Engineer: A phenylalanine on a helix marks this site on coenzyme PQQ synthesis protein D from Lachnospiraceae. The binder is a nanobody, numbered sequentially rather than by antibody convention.

The target is MRIKNGFFMREVAGKYVVVPVGAQTNEFKGMIQMNQTGAFLWKALERNLTEDALTKMMLDQYEMTEEQAKNDVHTFVTRLLEAGILEA

The starting binder is EVKLVESGGGLVQPGGSLRLSCAASGFTFSSNAMAWYRQTPGKQRDLVADISTGGITNYGDSVKGRFTISRDNTKNTVYLQMNSLKPEDTAVYYCTATLSLRGRVELYFRSWGQGTQVTVSS

The predicted pose of the binder on its target:
């Protein structure tokens, strides 16, 4: 799984917003905003990774149970798939 | 992928009625709030009505008592019944879905359909 080409993330006042660029400007009919933890997962998904790999990165970065990390990663990935931003 | 398709717009005389429909797919419809927005040329999109997962509704002041938002979770469809239409209601009407993740990981995603034109004119 990785973020499709044509999306750029920038930080504004402690929040992270996604901006479509190029062809995605006319194709992407939405807006995305994230916190710092969401941005961590976004930056990781700029490379092709599995949910398992993302879960390990979350566990390494944050103090949380494996179940919490799996659920957070799964829901985040699901939202990006629903938004049409993520490719398998 | 979220897909929202509006229909039911058209030309109607003042005092008339229209019912807009929005067919939704690509997400768990019953678990997400839905809304209608409208936009006239050169202006920002304005909230018309929203409806929670539990059926709690909210309306813009200019449409209270005239418009009714509803949802049918078995058909993945949200509706806007518009009565007593005025020329001021002329706009493109957009269905919206807002998907959110809250907690340690936070994400807010809002999607819009392509819109349906409503024109109120004699």
């Amino acid at each position: 799984m990785r973020i499709k080409n044509g999306f750029f993330m920038r930080e504004v006042a402690g929040k992270y917003v996604v901006v479509p660029v190029g062809a995605q400007t006319n194709e992407f009919k939405g807006m995305i905003q994230m916190n710092q933890t969401g941005a961590f997962l976004w930056k990781a998904l700029e490379r092709n990774l599995t949910e398992d790999a993302l879960t390990k990165m979350m566990l390494d970065q944050y103090e949380m149970t494996e179940e919490q990390a799996k659920n957070d990663v799964h829901t985040f990935v699901t939202r990006l798939l629903e938004a049409g931003i993520l490719e398998a | 992928e979220v897909k929202l398709v509006e229909s039911g717009g058209g030309l109607v005389q003042p005092g008339g009625s229209l019912r807009l429909s929005c067919a939704a797919s690509g997400f768990t419809f019953s678990s997400n709030a839905m809304a209608w927005y409208r936009q006239t040329p050169g202006k920002q999109r304005d909230l018309v009505a929203d409806i929670s997962t539990g059926g709690i509704t909210n309306y813009g002041d200019s449409v209270k008592g005239r418009f009714t938002i509803s949802r049918d979770n078995t058909k993945n469809t949200v509706y806007l019944q518009m009565n007593s239409l005025k020329p001021e209601d002329t706009a493109v009407y957009y269905c919206t879905a807002t998907l959110s993740l809250r907690g340690r990981v936070e994400l807010y995603f809002r999607s819009w359909g392509q819109g349906t034109q409503v024109t109120v004119s004699s």

How do they meet?

Analyst: Every structure and outcome here is a computed prediction, with no binding measurements behind it. That phenylalanine, target F76, touches L101, V105 and L107 of the binder's CDR3 loop. Binder E106, Y108, R110 and framework W112 pair backbone to backbone with target N35, Q33, M31 and K29. CDR1 lies beside target E82.

Engineer: How does binding shift, if at all, with the binder edits T28I, L99Y and R110Q?

Analyst: Predicted binding shifts upward, making this the running best. In CDR1, I28 rests against target E82, which threonine only grazed. In CDR3, Y99 keeps target R79 but leaves E82, and Q110 retains the backbone bond to target M31. No single edit can take the credit.

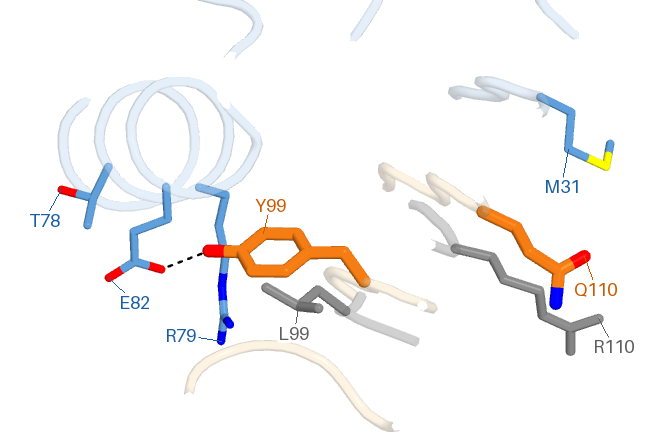
L99Y and R110Q near target M31, R79 and E82, with old side chains gray, new ones orange and target residues blue. Here and below, any dashes link polar atoms that lie close in one sampled model; a bond that most other predictions lack is treated as absent in the text.

Engineer: Are Y99K, L107F and Y108T likely to make it stickier?

Analyst: No, it is predicted to be far less sticky. F107 reaches more of the target, but T108 loses tyrosine's packing against target M31, and binder V105 leaves target F76. K99 also puts a positive charge beside target R79. Any of these could contribute.

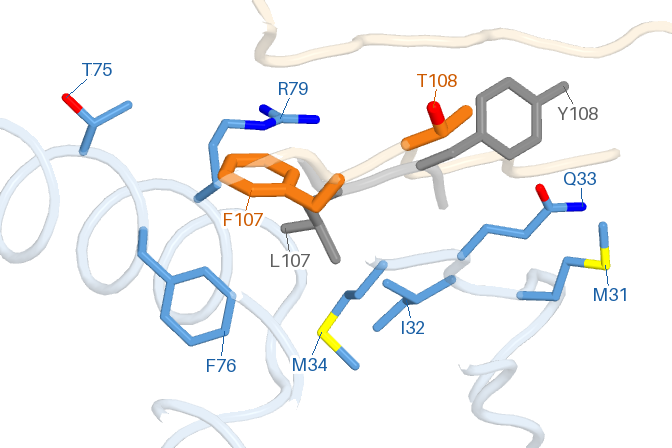
L107F and Y108T near target M31, M34, F76 and R79.

Engineer: Does Q110E make it a better binder?

Analyst: No, it is predicted to be about the same. Glutamate keeps glutamine's hydrogen bond to target M31, which uses only backbone atoms.

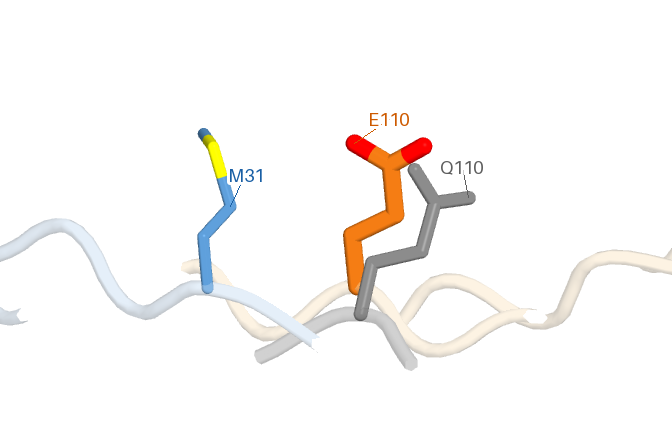
Q110E beside target M31.

Engineer: What happens to affinity with L107W?

Analyst: Predicted affinity holds steady. Leucine touches only target R79 in the running best, while tryptophan also reaches I32, M34, F76 and L80. However, binder L101 loses target T75 and binder F109 loses target I85, perhaps offsetting the gain.

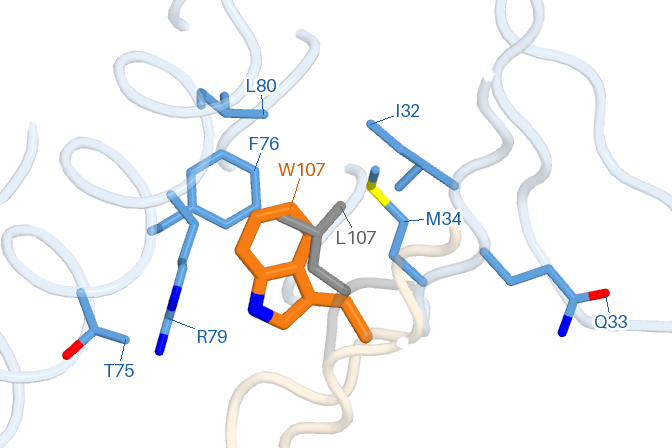
L107W among target I32, M34, F76, R79 and L80.

Engineer: How would Y108W change the interaction?

Analyst: The prediction is that it likely wouldn't. Either ring lies against target M31, with the backbone bonded to Q33. Tryptophan adds packing on target Q33, while binder F109 loses target I85.

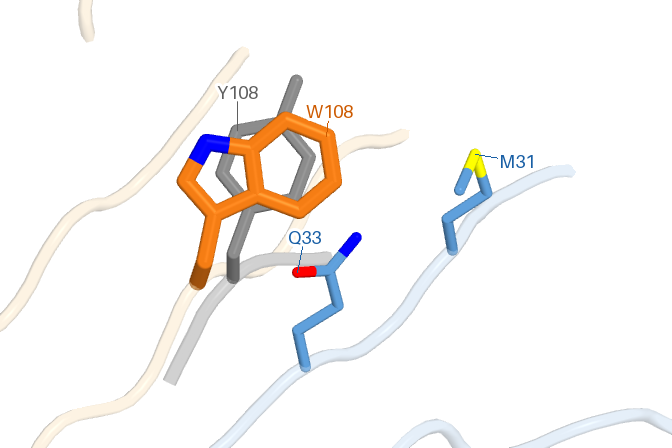
Y108W beside target M31 and Q33.

Engineer: Relative to the running best, is the variant with L101I and L107D tighter or looser?

Analyst: Far looser, as modelled. The leucines contact target T75 and R79, but the variant has no reliable placement to compare. Putting aspartate's charge near hydrophobic target residues is plausibly costly, though this step doesn't isolate it.

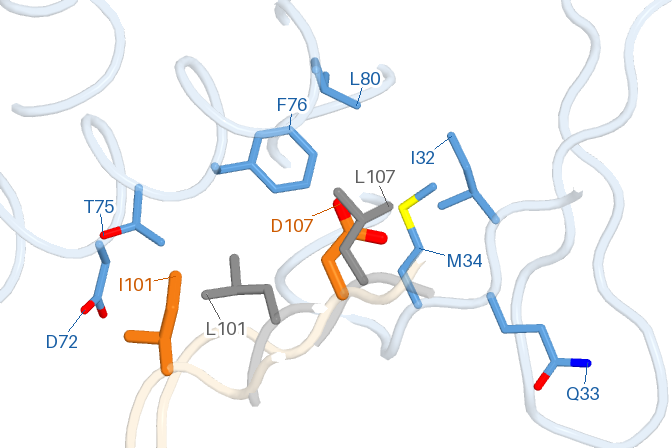
L101I and L107D near target M34, T75 and F76.

Engineer: How does binding shift with R104D, in CDR3?

Analyst: It shifts downward in the prediction. Arginine lies against target M64 and Q68 and forms a salt bridge with D72. Aspartate keeps the backbone bond to target N35 but loses those contacts and brings a like charge near D72, suggesting that this spot prefers a positive partner.

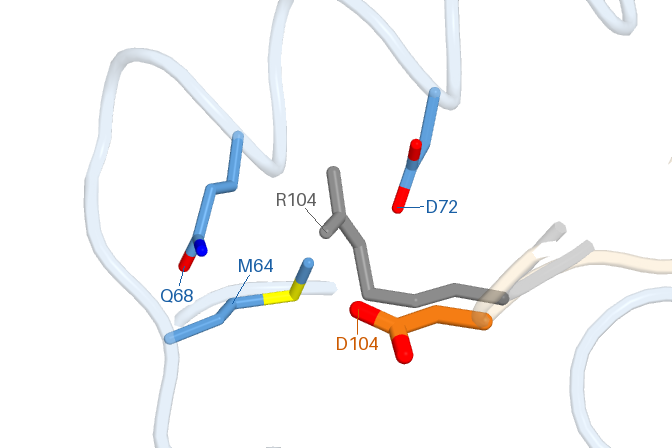
R104D near target M64, Q68 and D72.

Engineer: Is I28R likely to make the binder stickier?

Analyst: No, predicted binding is essentially unchanged. Arginine only brushes target E82, where isoleucine packs, and binder Y108 loses target M31. The contacts don't explain why those losses are tolerated.

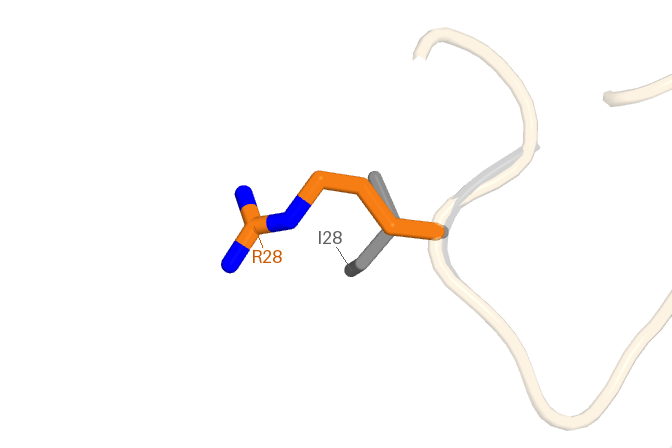
I28R, with the old binder laid onto the new pose and no target residue close enough to draw.

Engineer: Does Y99I make it a better binder?

Analyst: Yes, it is predicted to, and it becomes the running best. Tyrosine touches target R79, whereas isoleucine also reaches E82 and A83. Binder S31 and N32 now engage target E82, and binder V2 meets target G84. The smaller, branched side chain may let the binder settle closer to the helix.

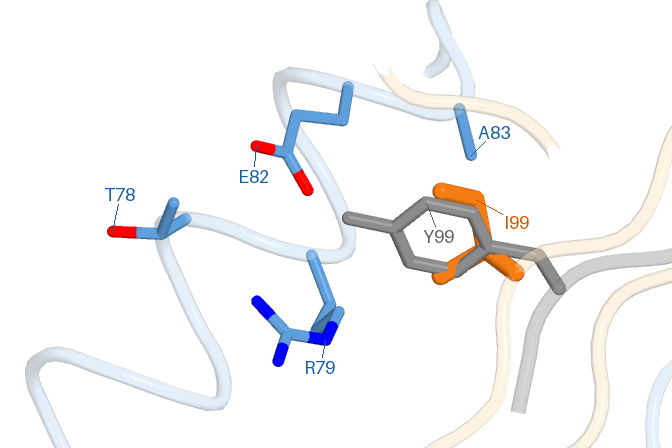
Y99I beside target R79, E82 and A83.

Engineer: What happens to affinity when S31R and N32F enter CDR1?

Analyst: Computed affinity rises, and both edits join the running best. Binder R31 replaces serine's hydrogen bond to target E82 with a salt bridge, though it nears the positive R79. F32 trades asparagine's bond to the target E82 backbone for packing on E82 and A83. Binder S111 also gains a bond to the backbone of target K29. Either edit could be responsible.

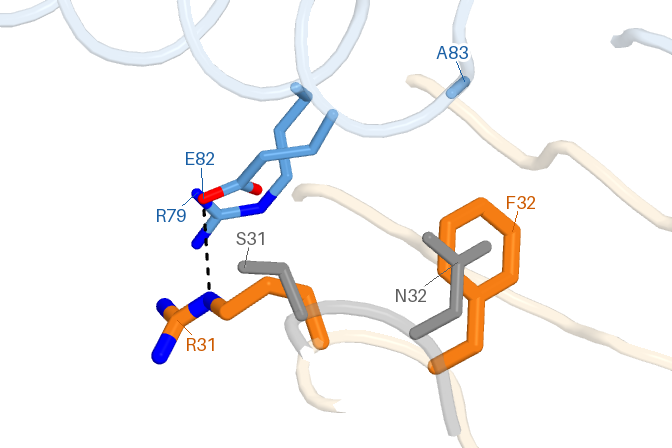
S31R and N32F near target R79, E82 and A83.

Engineer: How would R104L with L107D change the interaction?

Analyst: It is expected to weaken greatly, and no trustworthy pose emerges. The edits remove the arginine that pairs with target D72 and the leucine now lying against target M34 and F76. Both losses could matter.

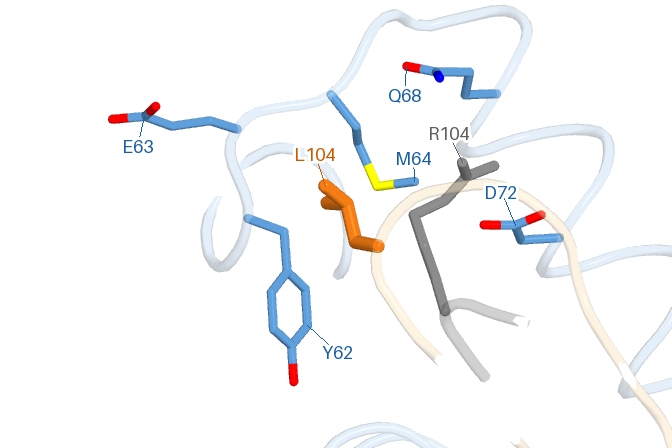
R104L near target M64, Q68 and D72.

Engineer: Is the variant with I28R, R31M and L107Y tighter or looser than the running best?

Analyst: Looser, by prediction. The salt bridge to target E82 passes from binder position 31 to 28, and Y107 adds a hydrogen bond to target R79. But position 28 loses its backbone bond to target E82, and binder F27 and F32 lose their packing on that helix. The disturbance to CDR1 may outweigh the gains.

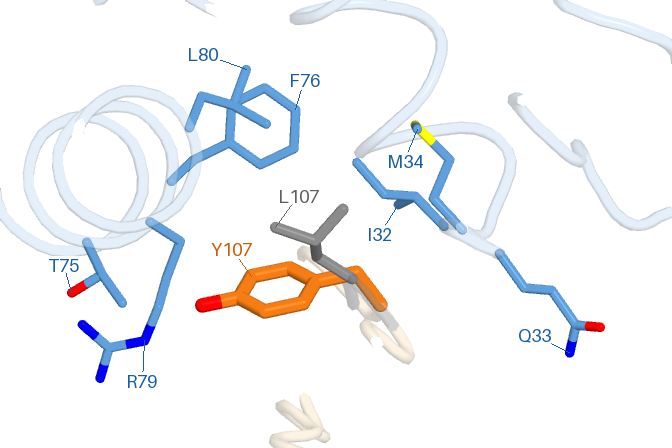
L107Y among target M34, F76 and R79.

Engineer: How does binding shift with E106T and S111D, in CDR3?

Analyst: Modelled binding shifts sharply downward. In the running best, E106 bonds to and packs against target N35, and S111 bonds to the backbone of target K29. The variant can't be placed with confidence, so its contacts offer no explanation.

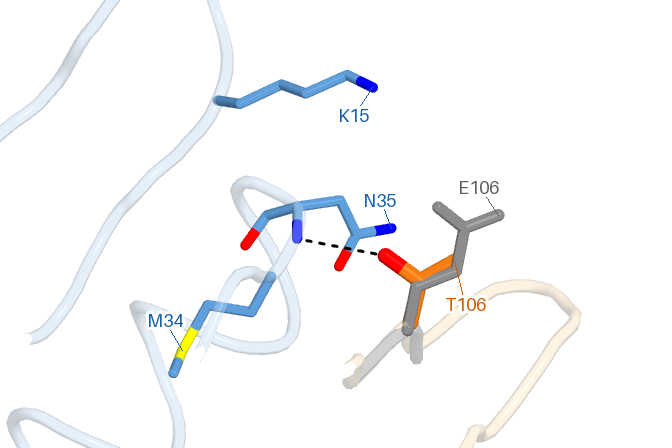
E106T near target K15, M34 and N35.

Engineer: Are R31A and S100T likely to make it stickier?

Analyst: No, expect little change in binding. Alanine still touches target E82, and T100 in CDR3 keeps serine's backbone bond to target R79. Losing the E82 salt bridge may be balanced by removing repulsion from R79.

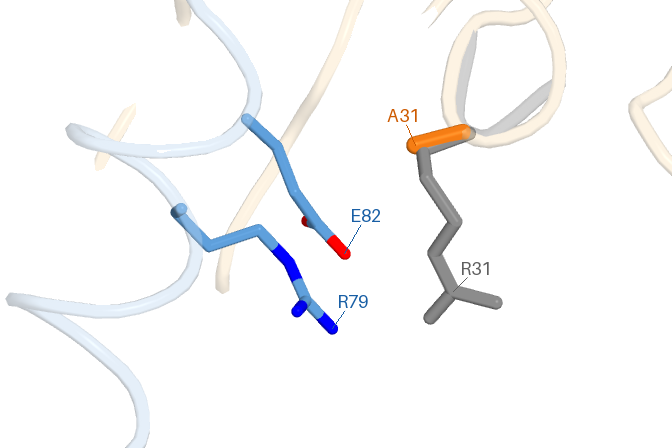
R31A near target R79 and E82.

Engineer: Does R31A with Q110E make it a better binder?

Analyst: No, the prediction is about level. The backbone bond to target M31 persists, and the salt bridge to target E82 again looks dispensable.

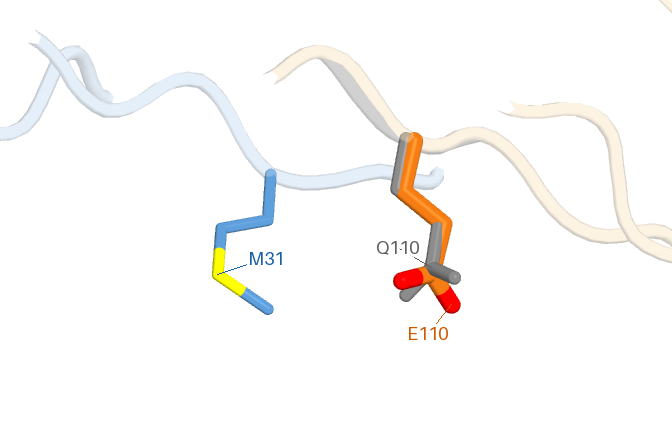
Q110E beside target M31.

Engineer: What happens to affinity with G26Y and F32R, in CDR1?

Analyst: Predicted affinity falls steeply. Y26, like glycine, only skims the target. R32 bonds to the backbone of target E82 but gives up the ring's packing on E82 and A83, while binder I28 and S111 lose their hydrogen bonds to the target. Losing either the ring or glycine's flexibility might unsettle the loop.

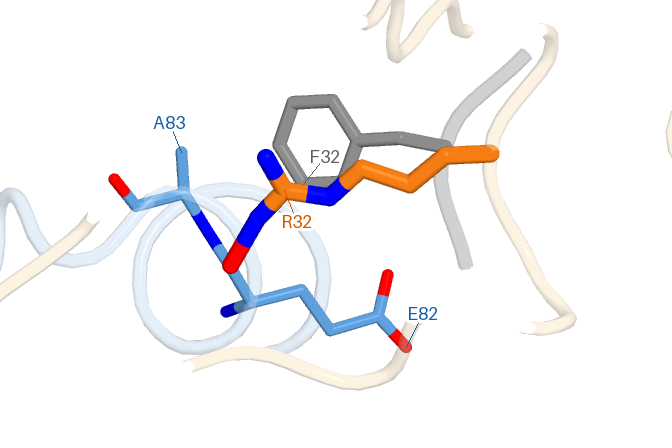
F32R beside target E82 and A83.

Engineer: How would R31Y and V105Y change the interaction?

Analyst: They are predicted to weaken it greatly. Y31 touches target E82 without a salt bridge. Y105 keeps target T37 and D72 but loses valine's contacts with L41 and F76. Since alanine is tolerated at binder position 31, an oversized ring at 105 is the likelier cause, though it isn't isolated.

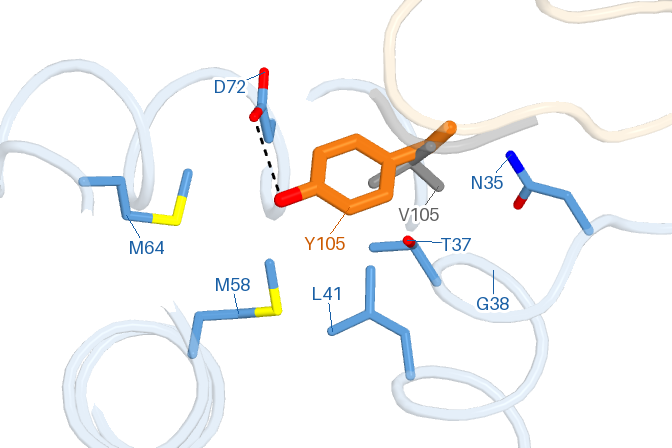
V105Y near target T37, L41 and D72.

Engineer: Relative to the running best, is Q110F tighter or looser?

Analyst: Much looser, as computed. Phenylalanine keeps the backbone bond to target M31 and adds packing there, yet binder F27, I28 and F32 lose contacts with target E82 or A83. The ring may shift the binder at CDR1's expense.

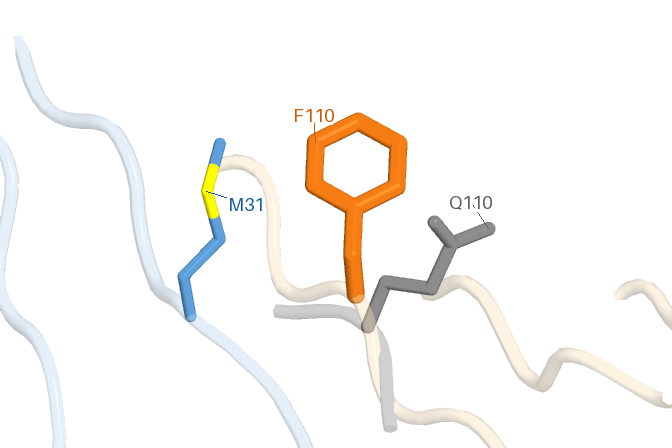
Q110F beside target M31.

Engineer: Which design is best overall?

Analyst: The one carrying T28I, S31R, N32F, L99I and R110Q. It is predicted to bind far better than the start, with a confidently modelled interface.

Its sequence is EVKLVESGGGLVQPGGSLRLSCAASGFIFSRFAMAWYRQTPGKQRDLVADISTGGITNYGDSVKGRFTISRDNTKNTVYLQMNSLKPEDTAVYYCTATISLRGRVELYFQSWGQGTQVTVSS

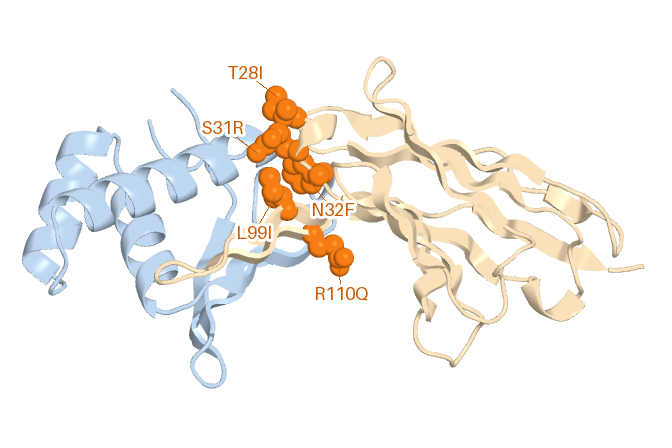
The final complex, with the target pale blue, the binder pale orange and side chains that differ from the start as orange spheres.

Engineer: What does this target want from a binder?

Analyst: The predictions favor backbone pairing from binder positions 106 to 112 along target K29 to N35, with hydrophobic side chains alongside: L101, a compact V105 and L107 around target F76, and F109 against target F28 and I32. Binder position 107 tolerates tryptophan, 108 takes tyrosine or tryptophan, and 110 takes glutamine or glutamate. Single edits support arginine over aspartate at 104, facing target D72, and isoleucine over tyrosine at 99. Binder F32 against target E82 and A83 looks useful, on the evidence of combined edits, while binder positions 28 and 31 seem more forgiving.

The predictions disfavor aspartate at binder position 104 and phenylalanine at 110. Less certainly, they argue against aspartate at 107, a large ring at 105, and the pairing of E106T with S111D. Extra contacts at one position often come with losses elsewhere, so they favor side chains that leave both CDR1 and CDR3 seated on the target.